Target, the monooxygenase YdhR from Pseudomonadota: MTFALLQVDFPFSGPWGQGLEGISHDLAADIASEPGLRWKIWTECQDQRVAGGLYLFESHAFAEKYLLKHSKRLADFGVQDLRAIIFDVNDALTAMTRGPI

Starting design, an 83-residue minibinder: MKEITEEEVLELFRKAAGIRVYYFKEEGMLAFAAPGIDEEDGKFYLGFKLKDDRFALVEHPTENLTKEEIRKLLREAAEEMKR

Structure prediction before any mutation:
């Protein structure tokens, strides 16, 4: 079984922290129900004006389908440019370092 | 330009070393810029999600395209798909 890690980032001008939680609550609930998603780590860097996420999917196929859908959804929220890459996960090394797989 | 399926777009995501996604608000469309393996053909692939959930694929000789150059290619693909 090969997990896939989707890494996404995009320019973002805020809000940050609790402000981001407020505007993202319903989105986070929807993402929690995404097929094949094990977890998402929400990332934000206010100093660089970048937001994003790290998503662990049960397979590359789930990650790919999600990226297509989520790109459209983020565009509707005003995100115009994003970067994405889908990684294989090295299960053995990740387990040695207690990665949540 | 070639009309492609959603599954072919997903294949593009699988093959690329990374994806840049551009949203063109005036057109209501997306571009998926996928730098491929350039060593063999030197080709760069642009997947477009057009209106009405149709997709197009454009091959381009270089990956150093500005967002405006990508918009031009997207508009050309959209016009071609009307035919």

The site on YdhR combined a helical face, from Ala61 to Ala75, with a short loop and the strand from Asp81 to Ile85. The binder's first strand paired with that strand through backbone hydrogen bonds, while its first helix and sheet surrounded target Leu68.

All structures and binding effects described here were computed, and none was measured. Each mutant was made from the parent, the best design at that point. Residues belong to the binder unless assigned to the target.

## Mutant 1: Val21→Phe

Val21, in the first strand, lay against target Leu82 and paired with its backbone. The mutant was a poorer predicted binder and was dropped. It had no reliable pose, but an aromatic ring was probably too bulky beside the paired strands.

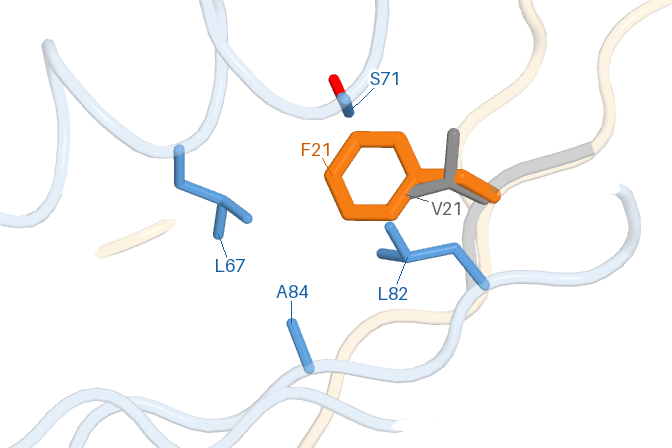
Val21→Phe, with the old side chain in gray, the new one in orange, and target Leu67, Ser71, Leu82 and Ala84 in blue. Here and below, any dashes link polar atoms that lie close in one sampled model; the text follows the consensus of the predictions, so the two can differ.

## Mutant 2: Glu6→Trp, Phe13→His

In the first helix, Glu6 touched target Leu68, and Phe13 covered target Glu64, Leu67 and Leu68. Replacing both gave a much poorer predicted binder that could not be placed with confidence. Polar histidine may have suited the leucines badly, or tryptophan may have crowded the helix.

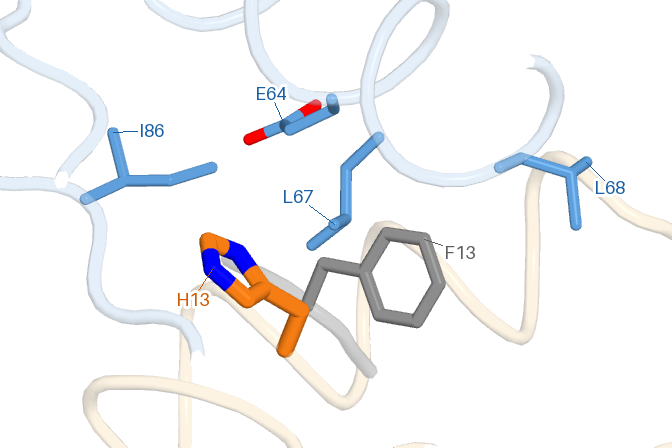
Phe13→His, overlaid on the parent's pose, near target Glu64, Leu67 and Leu68.

## Mutant 3: Phe32→Glu, Lys67→Asn

Phe32 reached from the second strand to target Leu68, and Lys67, in the second helix, formed a salt bridge with target Asp81. This too was a much poorer predicted binder, with no dependable pose. A carboxylate against leucine was a plausible cause, though asparagine also removed the bridging charge.

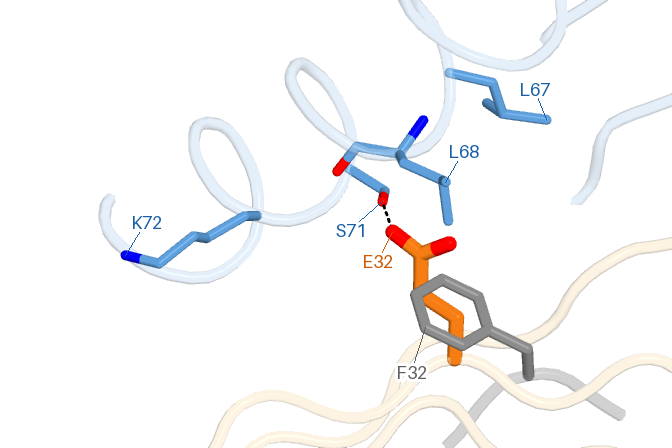
Phe32→Glu beside target Leu67, Leu68, Ser71 and Lys72.

## Mutant 4: Glu59→Pro

Glu59, in the fourth strand, had no lasting contact with the target. Predicted binding was essentially unchanged, and the starting design remained the parent. Proline made no contact either, but target Asp81 switched its salt bridge from Lys67 to Arg20, suggesting that the original pairing was replaceable.

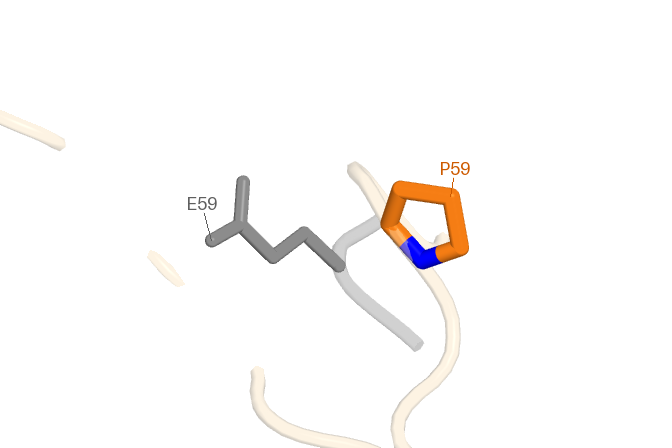
Glu59→Pro, with no target residue near enough to show.

## Mutant 5: Phe13→Lys, Leu30→Glu, Phe55→Met

Phe13 and the fourth strand's Phe55 both met target Leu68, while Leu30, in the second strand, rested on target Lys72. The result was a far poorer predicted binder with an uncertain pose. Losing two rings and adding two charges probably disrupted the hydrophobic face, although the effects could not be separated.

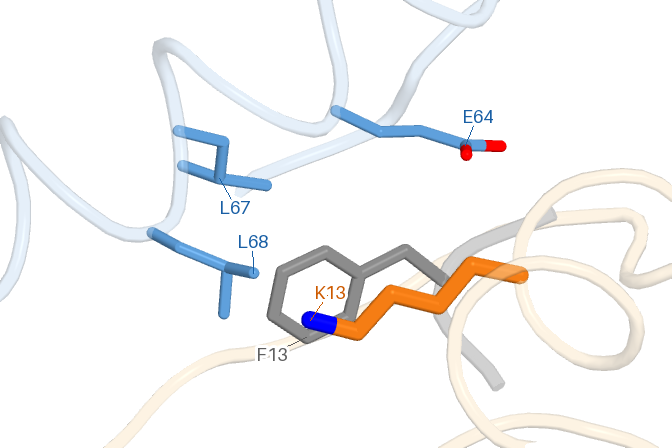
Phe13→Lys facing target Glu64, Leu67 and Leu68.

## Mutant 6: Arg20→Pro, Tyr22→Arg

On the first strand, Arg20 lay against target Arg83 despite their like charges, and Tyr22 grazed target Gln80 and Asp81. A much poorer predicted binder resulted, and no convincing complex emerged. Proline lacks an amide hydrogen and restricts the backbone, so it may have distorted the pairing strand. The new arginine could also have contributed.

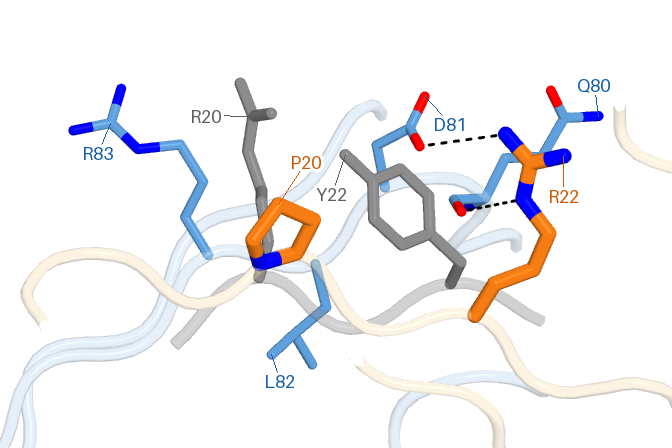
Arg20→Pro and Tyr22→Arg along target Gln80 to Arg83.

## Mutant 7: Gly18→Glu, Lys25→Pro, Phe44→Asp

Gly18, in the first strand, only brushed target Ala84 and Ile85, and the loop residues Lys25 and Phe44 had no stable target contacts. The mutant was a better predicted binder and became the parent.

Glu18 settled against target Arg83 and Ile85. Tyr23 gained contacts with target Ser71 and Val79, including a hydrogen bond to the serine's backbone, while Lys67 lost its salt bridge. An acidic side chain near the arginine may have helped, as may a stiffer or more polar loop.

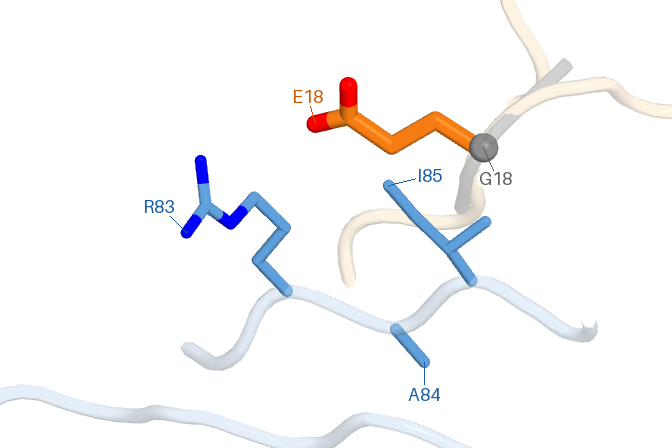
Gly18→Glu next to target Arg83, Ala84 and Ile85.

## Mutant 8: Ile37→Val, Gly47→Ala

Neither Ile37, in a loop, nor Gly47, in the third strand, consistently touched the target. Together the mutations made a better predicted binder, and both were kept. The new residues also stayed off the interface, and Glu18 lost its contact with target Arg83, so the contacts did not explain the gain. Alanine may have steadied the sheet.

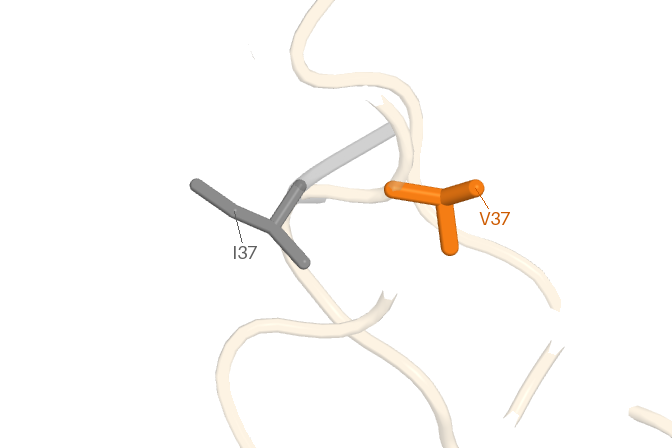
Ile37→Val, with no target residue close by.

## Mutant 9: Glu6→Arg, Leu10→Ala

Glu6 bordered target Leu68, and Leu10, a helical turn away, spanned target Glu64, Lys65 and Leu68. This mutant was a far poorer predicted binder and lacked a trustworthy pose. Alanine was probably too short to replace leucine's packing, and arginine may have been repelled by the target helix's lysines.

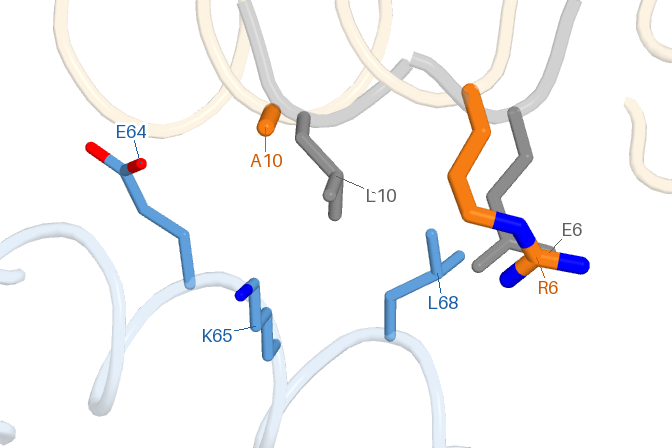
Glu6→Arg and Leu10→Ala opposite target Glu64, Lys65 and Leu68.

## Mutant 10: Lys49→Leu

Lys49, in the third strand, lay against target Lys72. This single mutation yielded a better predicted binder and was carried forward. Leucine kept the contact, and Phe32 gained one with target Ser71. The likely benefit was removing repulsion between two lysines while still covering the hydrocarbon part of the target's side chain.

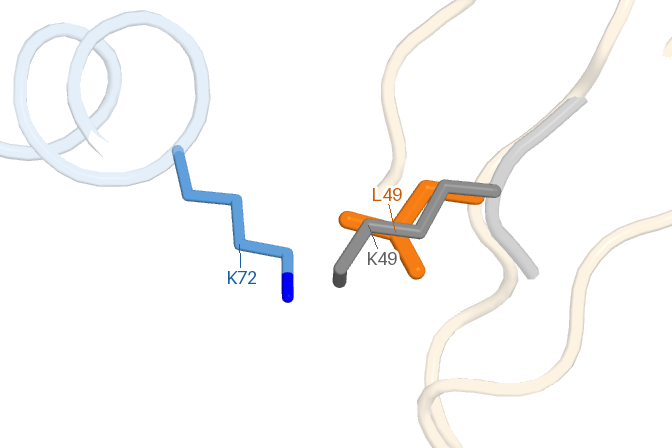
Lys49→Leu beside target Lys72.

## Mutant 11: Phe32→Tyr, Pro35→Ile

Phe32 now touched target Leu68 and Ser71, whereas Pro35, further along the second strand, had no regular target partner. The mutant replaced the parent as a better predicted binder. Tyr32 kept both contacts and added a hydrogen bond to target Ser71, and Glu18 returned to target Arg83.

Unlike the earlier glutamate, tyrosine offered a polar group without giving up the ring, which plausibly suited this mixed surface. Ile35 stayed off the target but may have favored a more regular strand.

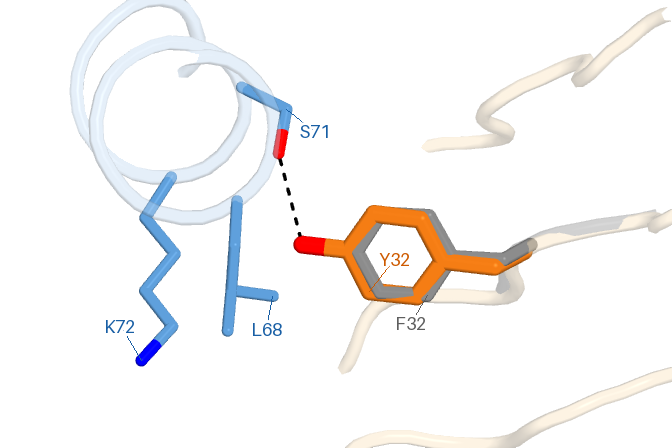
Phe32→Tyr among target Leu68, Ser71 and Lys72.

## Mutant 12: Arg14→Lys, Glu18→Gln, Lys67→Arg

Arg14, in the first helix, formed a salt bridge with target Glu64. Glu18 touched target Arg83 and Ile85, and Lys67 hydrogen-bonded to the backbone of target Gln80. The combination was a much poorer predicted binder.

Lys14 still touched the glutamate but lost the bridge, and Gln18 kept only target Ile85. Tyr23 lost its contacts with target Ser71 and Leu74. These losses apparently outweighed an extra hydrogen bond from Arg67 to target Gln80.

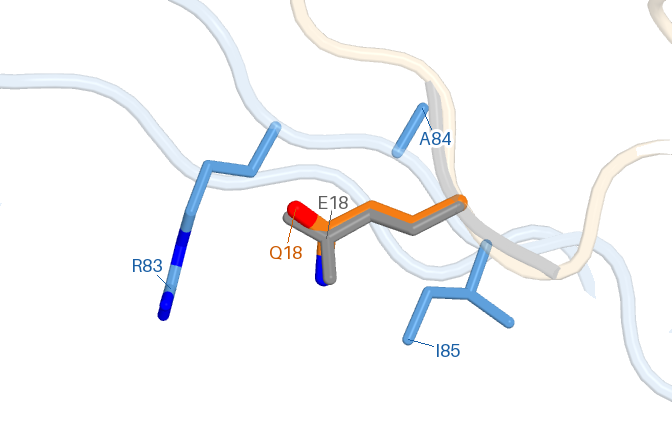
Glu18→Gln near target Arg83, Ala84 and Ile85.

## Mutant 13: Ile19→Leu, Val21→Arg, Tyr23→Leu

These first-strand residues paired with the backbone of target Ala84, Leu82 and Gln80, respectively, and their side chains met the target helix. Changing all three produced a far poorer predicted binder.

The pose shifted, and all three backbone pairings disappeared. Leu19 came away, Arg21 lay on target Leu67 and Leu82, and Leu23 no longer reached target Ser71. Phe13 also left the target's leucines. The new side chains probably fitted too badly to keep the strands aligned.

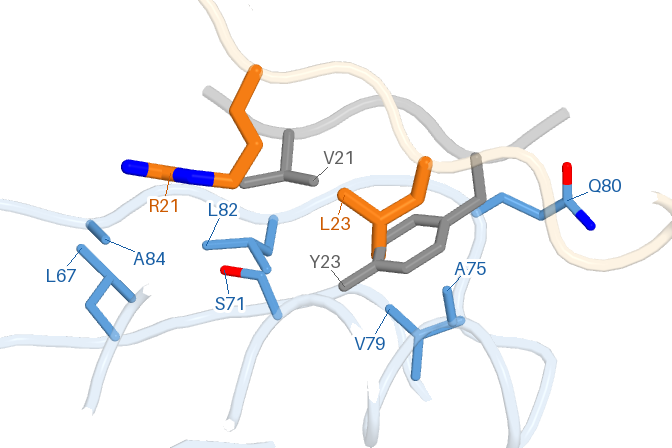
Val21→Arg and Tyr23→Leu with target Leu67, Ser71, Ala75, Val79, Gln80 and Leu82.

## Mutant 14: Arg14→Lys, Arg20→Tyr

In the parent, Arg14 bridged to target Glu64 and Arg20 leaned on target Arg83. The mutant proved a much poorer predicted binder. Tyr20 kept its contact, but Lys14 again lost the bridge, and Tyr23 again left target Ser71 and Leu74.

New salt bridges from Asp53 to target Lys72 and from Arg71 to target Asp81 did not compensate. The repeated pattern suggested that position 14 needed arginine's reach and forked head, although lysine was never tried alone.

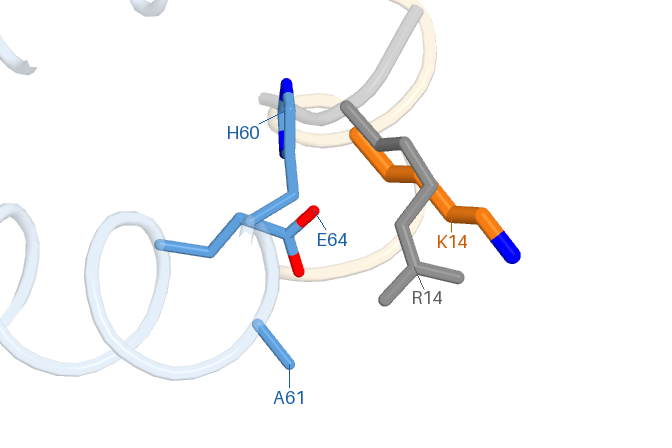
Arg14→Lys near target His60, Ala61 and Glu64.

## Mutant 15: Phe13→Leu, Val21→Met

Phe13 covered target Glu64, Leu67 and Leu68, and Val21 touched target Ser71 and Leu82. This pair of mutations made a poorer predicted binder. Met21 preserved valine's contacts and backbone pairing, but Leu13 only skimmed the target, and Tyr23 lost target Ser71 and Leu74. Leucine seemingly could not replace the ring, and methionine may have nudged the tyrosine aside.

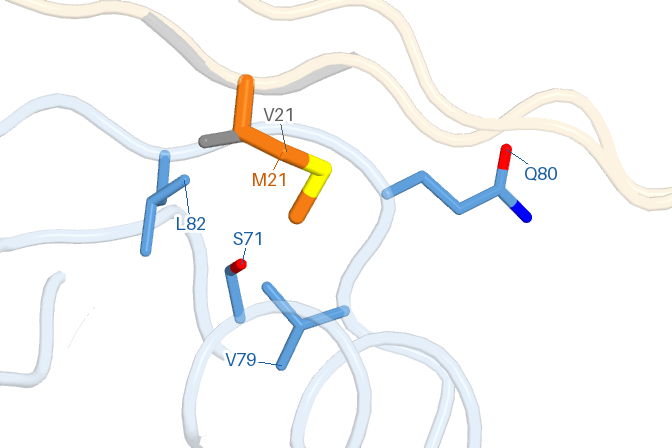
Val21→Met beside target Ser71, Val79, Gln80 and Leu82.

## Mutant 16: Val9→Trp, Ile19→Leu

Val9, in the first helix, scarcely reached target Leu68, while Ile19 touched target Leu67 and paired with target Ala84. The mutant was a much poorer predicted binder and was discarded.

Trp9 reached target Leu68, but Phe13 lost that contact and Tyr32 no longer nestled against target Ser71. Leu19 kept only its backbone bond. Tryptophan may have displaced its neighbors, and leucine may have lacked the shape of β-branched isoleucine.

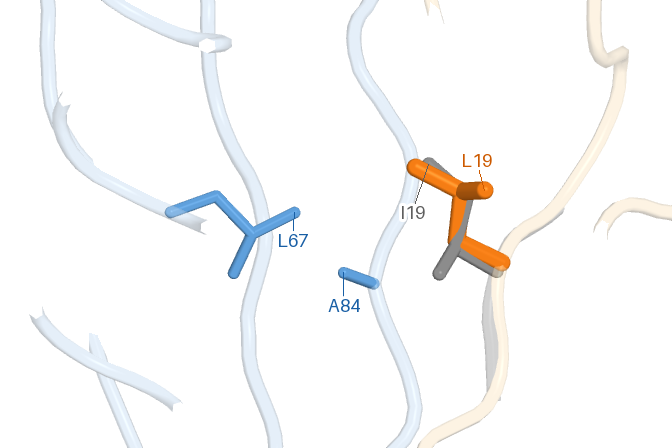
Ile19→Leu near target Leu67 and Ala84.

## The best design

Mutant 11 was the best design, a far better predicted binder than the start, with a confidently modelled interface. It carried Gly18→Glu, Lys25→Pro, Phe32→Tyr, Pro35→Ile, Ile37→Val, Phe44→Asp, Gly47→Ala and Lys49→Leu.

Final sequence: MKEITEEEVLELFRKAAEIRVYYFPEEGMLAYAAIGVDEEDGKDYLAFLLKDDRFALVEHPTENLTKEEIRKLLREAAEEMKR

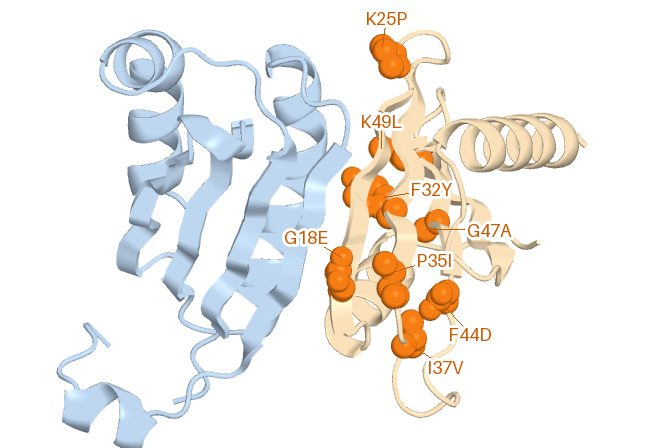
The final complex, with the target pale blue, the binder pale orange and the mutated side chains as orange spheres.

## What YdhR wants from a binder

The predictions favored a strand paired with the target through Ile19, Val21 and Tyr23, with β-branched side chains at 19 and 21 and the tyrosine reaching target Ser71. Around target Leu68 they favored hydrophobic cover from Leu10 and the rings of Phe13, Tyr32 and Phe55, with Tyr32 also hydrogen-bonding to the serine. At the edges they preferred arginine at 14 for target Glu64, glutamate at 18 near target Arg83, and leucines at 30 and 49 against target Lys72.

They argued against charges in the hydrophobic face, smaller residues at 10 and 13, extra bulk at 9 and 21, proline in the pairing strand, and even the conservative lysine at 14 or leucine at 19. Most of these preferences were inferred from mutations made in combination.